Designing a minibinder for a TipAS domain

The target is the TipAS antibiotic-recognition domain-containing protein.

Target sequence: MVRPEAGTAALEHEIMAERASSLNAAEARVKKAVAGLASGADRQHWLEEARQAVWAYFVQRELIGFRRHHEVIQDLNIPSEVLAGLGASPAKGK

Starting binder: MDDDDDAVKKAERKIRIMAIIFRIILDIIIEILKKMYKESGMSIKEAREIYRKLNEAVHEILQYIYQKLL

The two are predicted to dock like this:
């Protein structure tokens, strides 16, 4: 039942596959939210969802090793108003 | 005033910090899973499922912290 010399390569491959799966899901979430925002319906909901989805997507990209996100912003047509809300810690002294 | 460039830079910086914290936590989880896999006979399927659940939980906590506290 013990595998002292088997190594962990198979487990590491499965973890990498899980990270790739999570990244793909995060990208799809961004695409859906950007499309929802473009529809013109329920704008505040889709703006908030898009900001959350993009945040999650960028975190997943950083985890895998991507440090720049400008290409995916262009490729996914992420609006600037979505980006403006990602790191805004605006006046919280309200 | 046009502060869009500053907002994007602040977002990228904060996201990078959160991702570093996330990576540190996940690296600890991965090391524990590797040890359990080697020592306890845990299946790869079980280990991957545990990783998936913990990854999701940590991500949700970090996103909550980011949105509510930062």
């Amino acid at each position: 039942m013990v595998r002292p010399e088997a190594g962990t390569a198979a487990l590491e491959h499965e973890i990498m596959a899980e990270r790739a799966s999570s990244l793909n899901a995060a990208e799809a979430r961004v695409k859906k939210a950007v499309a929802g925002l473009a529809s013109g319906a329920d704008r505040q909901h889709w703006l908030e969802e898009a900001r959350q989805a993009v945040w999650a997507y960028f975190v997943q990209r950083e985890l895998i090793g991507f440090r720049r996100h400008h290409e995916v912003i262009q490729d996914l047509n992420i609006p600037s108003e979505v980006l403006a809300g990602l790191g805004a810690s605006p006046a919280k002294g309200k | 005033m046009d502060d869009d460039d500053d907002a994007v830079k602040k977002a990228e910086r904060k996201i990078r910090i959160m991702a570093i914290i996330f990576r540190i936590i996940l690296d600890i989880i991965i090391e524990i899973l590797k040890k359990m896999y080697k020592e306890s006979g845990m299946s790869i399927k079980e280990a991957r499922e545990i990783y998936r659940k913990l990854n999701e939980a940590v991500h949700e906590i970090l996103q909550y912290i980011y949105q509510k506290l930062l």

All structures and binding outcomes here are model predictions, and experiments might show otherwise.

Problem: The starting binder is the first template, the running best on which each candidate is built. Is predicted binding tighter, looser or the same after the swap L26M?

Solution: About the same, so the template stays. In the binder's first helix, L26 rests against the target's L63, while methionine finds no lasting partner. New contacts elsewhere, including a salt bridge from binder D27 to target R19, may compensate.

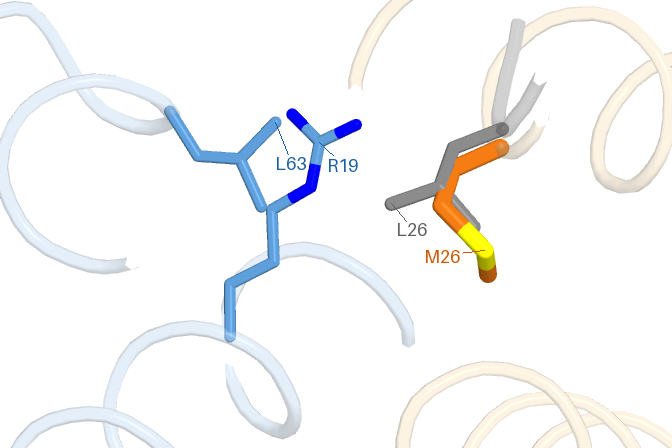
L26M near target R19 and L63, with the old side chain gray, the new one orange and target residues blue. Dashes in these pictures mark polar contacts in a single prediction; a bond that most other predictions lack is treated as absent in the text.

Problem: Is the A19D/R23K/D27R candidate predicted to be a stronger binder?

Solution: No, weaker. In the first helix, D19 puts a negative charge beside the target's E62, and binder R16 loses its salt bridge to that glutamate. K23 drops arginine's hydrogen bond to the target's L63 backbone, and R27 has no stable contact. Repulsion is a plausible cause, though no swap is tested alone.

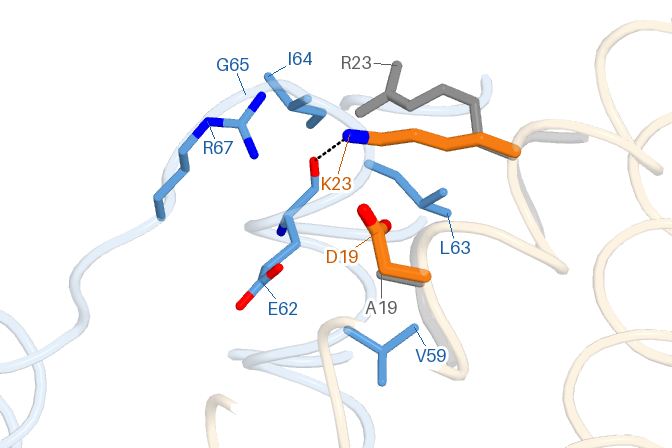
R23K and A19D near target E62, L63 and R67.

Problem: What does I15L/K34W/S40A do to predicted binding?

Solution: It weakens binding greatly. Binder L15 still meets the target's W55, F58 and V59, and adds E62. W34 gives up lysine's salt bridge to target E12, and loop position 40 has little contact either way. Poorly fitting shapes at 15 or 34 may be responsible, but the contacts hardly explain so large a drop.

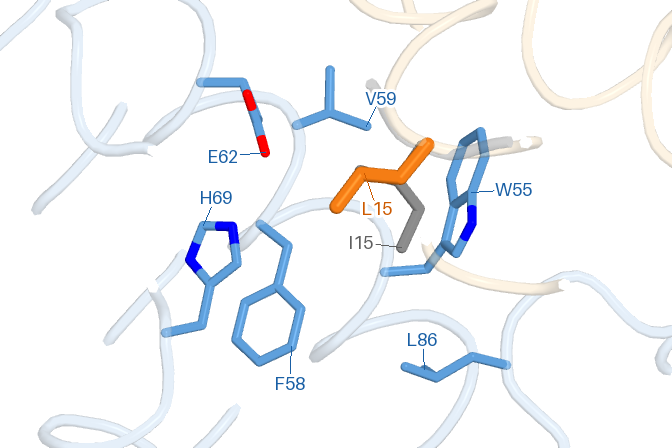
I15L beside target W55, F58, V59 and E62.

Problem: Does I44L/R48K/Y66R make modelled binding tighter, looser or the same?

Solution: Looser. In the binder's second helix, L44 adds contact with target L11, but K48 bridges only to E14, where arginine also reaches E18. R66 stays against target W55 yet loses tyrosine's packing and backbone hydrogen bond with L86. Either loss could matter.

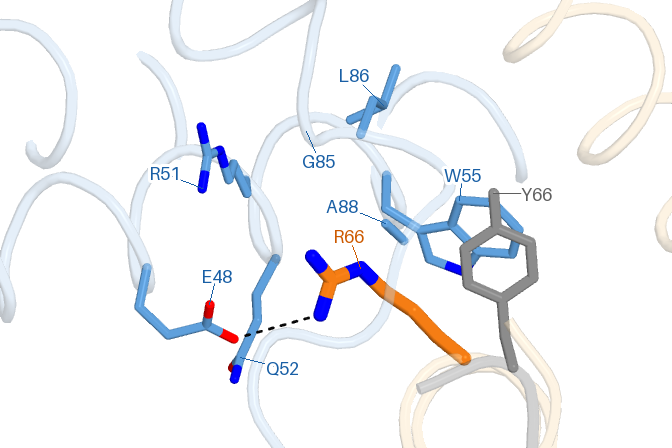
Y66R near target W55 and L86.

Problem: Should we expect A7I to bind more strongly?

Solution: No, it is predicted to bind about as well, and the template is unchanged. Near the binder's N-terminus, isoleucine settles against the target's A84, which alanine only grazes. This small nonpolar contact seems to add little.

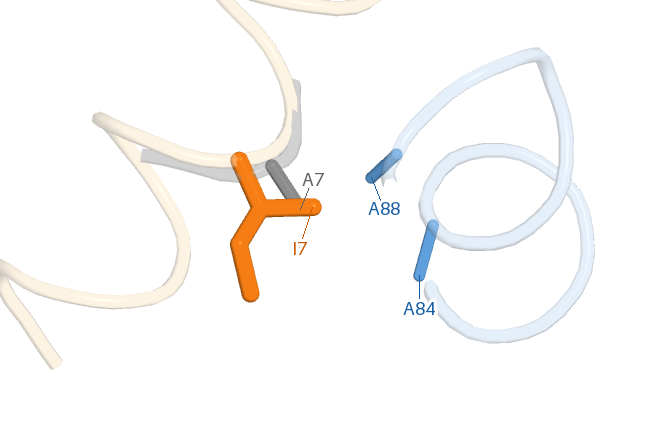
A7I near target A84 and A88.

Problem: How does R52M/L70F affect computed binding?

Solution: It weakens binding. Binder M52 lies against the target's E18 as arginine does, but without a complementary charge, and the terminal F70 finds no regular partner. Binder H59 also loses contact with target V59. The cause remains uncertain.

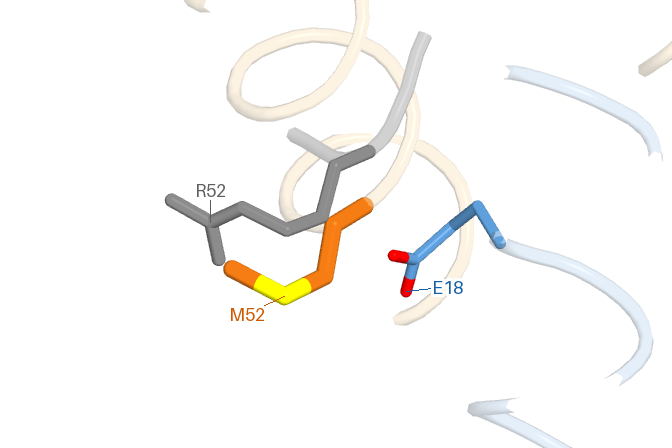
R52M beside target E18.

Problem: What is the predicted verdict on R52K/Q63W/L70N: tighter, looser or the same?

Solution: Tighter, and this becomes the template. Binder Q63 touches only the target's W55, whereas tryptophan spreads over R51, Q52 and W55. K52 keeps a positive charge against target E18, and N70 merely brushes G87. The broad ring is a likely contributor, though the swaps share the credit.

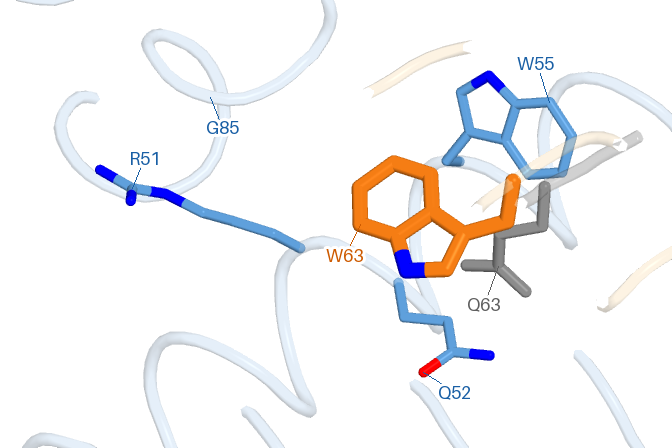
Q63W beside target R51, Q52 and W55.

Problem: Is I15Q/K34F/N55D a stronger binder in the model?

Solution: No, much weaker. Binder Q15 puts a polar amide against the target's nonpolar W55 and F58 and loses V59. F34 gains packing but forfeits the salt bridge to target E12, while D55 adds a hydrogen bond to target Q60. As with I15L/K34W/S40A, replacing I15 coincides with an aromatic at 34, so their effects cannot be separated.

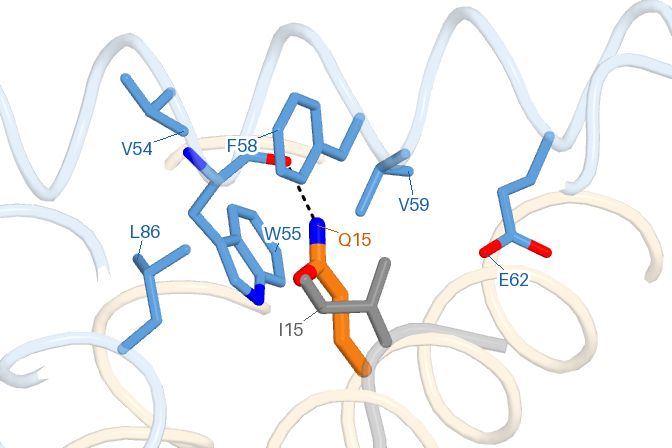
I15Q near target W55, F58 and V59.

Problem: What is A7K/R48L expected to do to binding?

Solution: It weakens predicted binding. Binder K7 picks up the target's A88. L48 still lies against target E14 and E18 but cannot form arginine's salt bridges with them. Together with the earlier R48K candidate, this suggests that the acidic patch prefers arginine.

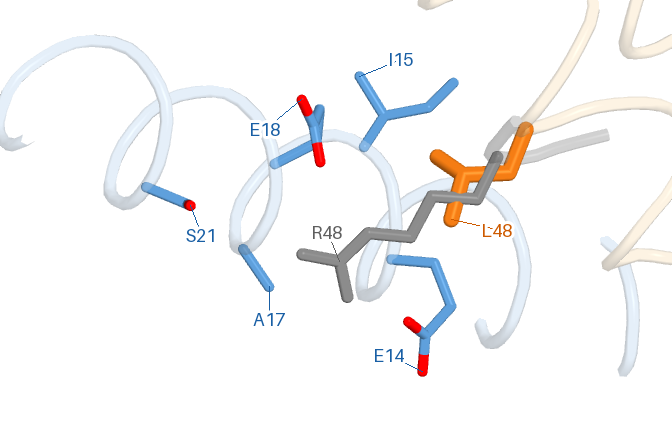
R48L near target E14, I15 and E18.

Problem: With R16V/K52F, is computed binding tighter, looser or the same?

Solution: Looser. Binder R16 forms a salt bridge with the target's E62 and a hydrogen bond to the R67 backbone, and short, nonpolar valine makes neither. F52 keeps contact with target E18 but removes the positive charge there. Binder E12 also lets go of target H69, leaving several possible causes.

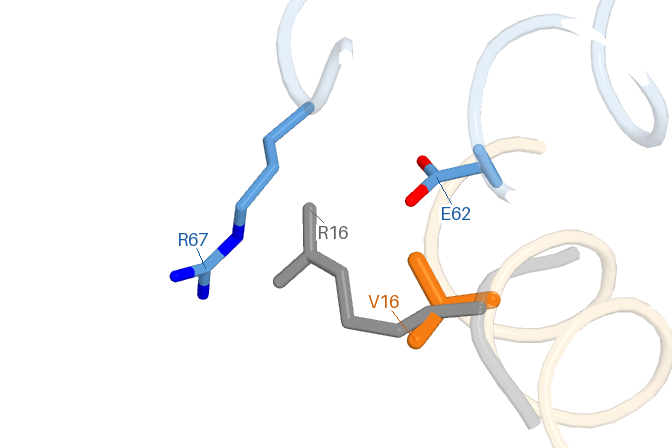
R16V near target E62 and R67.

Problem: Does the model make M18S/I44A a stronger binder?

Solution: Yes, stronger, and both swaps enter the template. Binder S18 still touches the target's W55 despite its smaller size. A44 keeps target A10 but releases E14, which now forms a salt bridge with binder K45. Trimming position 44 may make room for that pairing, though neither swap is isolated.

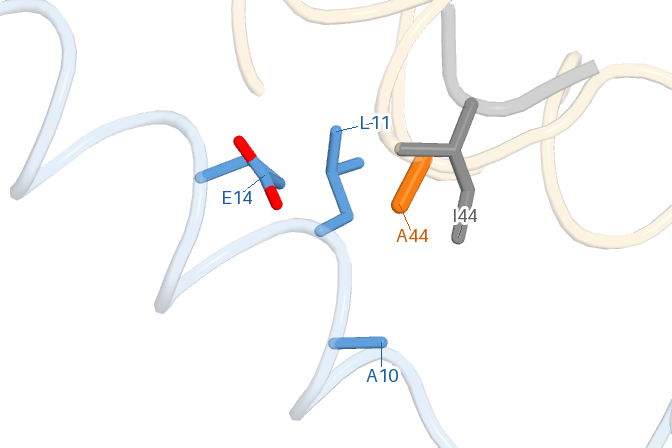
I44A near target A10, L11 and E14.

Problem: What does F22N do to modelled binding?

Solution: It strengthens binding and is carried forward. In the first helix, phenylalanine lies against the target's V59 and L63, while asparagine keeps only V59. Binder I15 gains contact with target W55. Removing the ring may let the helix sit better, but the contacts offer no clear explanation.

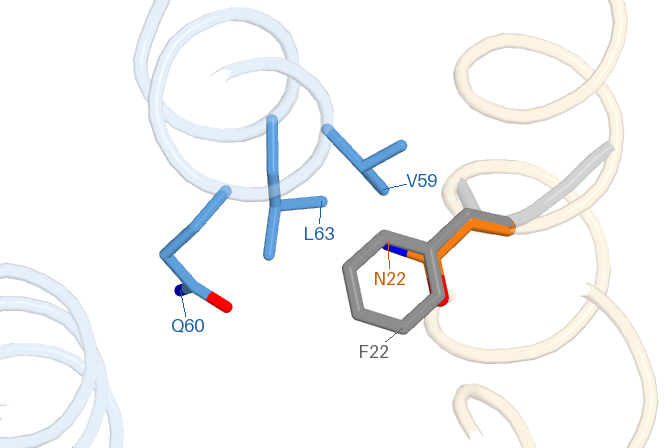
F22N near target V59, Q60 and L63.

Problem: Does E12S/K45P leave predicted binding tighter, looser or the same?

Solution: About the same, so the template stays. Binder S12 loses glutamate's salt bridge to the target's R68 and its hydrogen bond to the H69 backbone. P45, early in the second helix, loses the bridge to target E14. These pairings appear dispensable, which cautions against crediting K45 for the earlier gain.

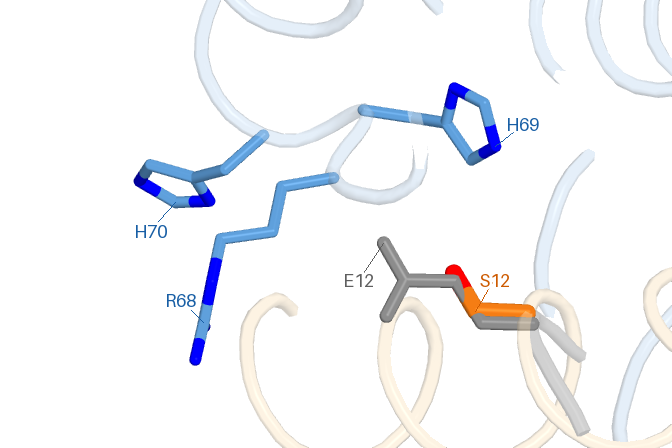
E12S near target R68, H69 and H70.

Problem: Is K38L expected to be a stronger binder?

Solution: No, its predicted binding is similar, and it is not kept. Late in the binder's first helix, leucine leans on the target's T8 as lysine does. A backbone hydrogen bond to target R3 disappears at little apparent cost.

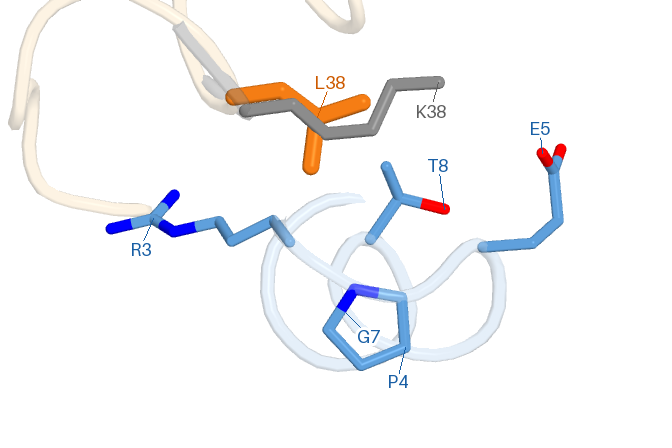
K38L near target R3 and T8.

Problem: What effect does K34N have on computed binding?

Solution: Nothing notable, and the template holds. Binder N34 loses the salt bridge to the target's E12 and only skims T8 and L11. Losing that bridge is therefore unlikely to explain the earlier large drops, which point instead to replacing I15 or adding bulk at 34.

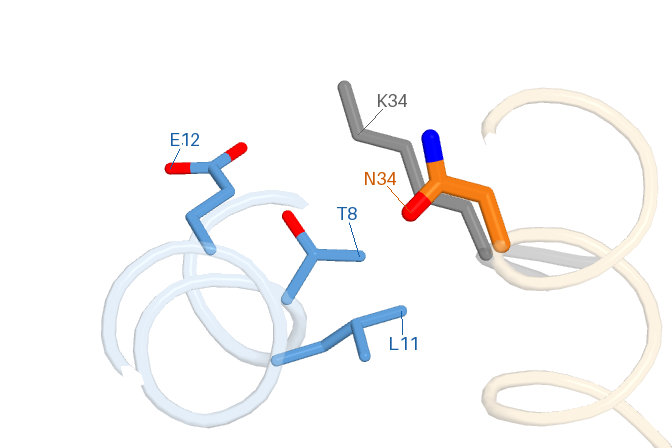
K34N near target T8, L11 and E12.

Problem: Is A11E/Y66D predicted to bind more tightly, more loosely or the same?

Solution: More loosely. Binder E11 trades alanine's contact with the target's L86 for a hydrogen bond to the G87 backbone. D66 loses tyrosine's packing on target W55 and L86, along with the hydrogen bond to L86. Acidic side chains probably suit this nonpolar patch poorly.

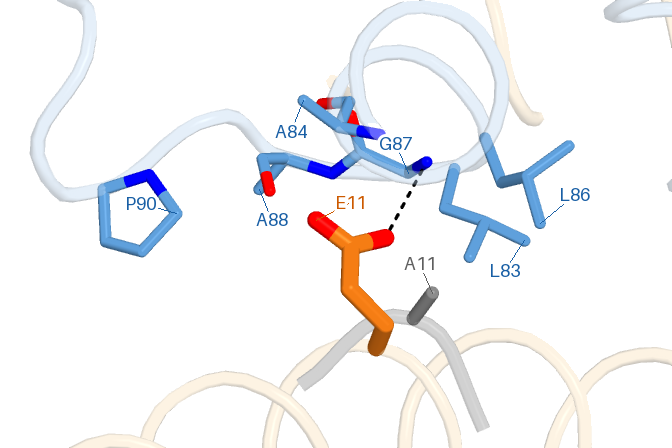
A11E near target L83, L86 and G87.

Problem: Is A11L/R16A/Y66H a stronger binder by prediction?

Solution: No, it binds about as well and is not adopted. Binder L11 extends over the target's L83, L86 and A88, while H66 preserves contact with W55 and the hydrogen bond to the L86 backbone. A16 surrenders arginine's bonds to target E62 and R67. The extra packing may offset that loss, or R16 may simply be dispensable.

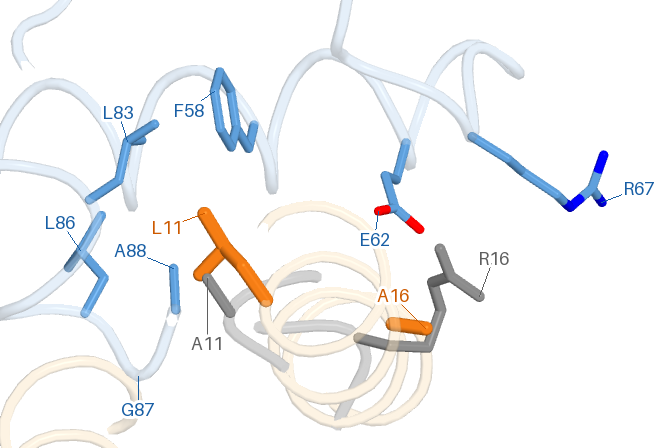
A11L and R16A near target E62, R67, L83, L86 and A88.

The best design combines R52K/Q63W/L70N, M18S/I44A and F22N. It is predicted to bind far better than the start, with a confidently modelled interface.

Final binder: MDDDDDAVKKAERKIRISAIINRIILDIIIEILKKMYKESGMSAKEAREIYKKLNEAVHEILWYIYQKLN

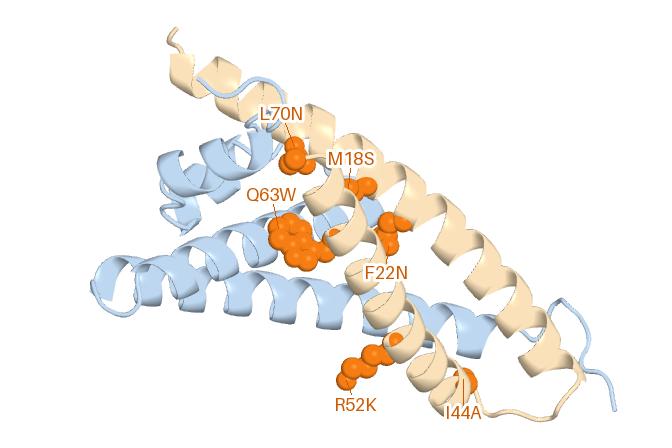
The whole final complex, with the target pale blue, the binder pale orange and side chains that differ from the start as orange spheres.

The predictions favor nonpolar and aromatic coverage around the target's W55, F58 and L86. On the binder, that means isoleucine at 15, a nonpolar residue at 11, tryptophan at 63, and a hydrogen-bonding ring such as tyrosine or histidine at 66. The target's acidic E14 and E18 appear to suit arginine at binder position 48 and a positive residue at 52. Smaller side chains are favored at binder positions 18, 22 and 44, while the salt bridges from 12, 34 and 45 seem optional.

The predictions discourage an acid at binder position 19 beside target E62, charged residues at 11 or 66, and replacing I15 while placing an aromatic at 34. Most of these preferences are inferred from combined swaps, and F22N is the only gain traced to a single change.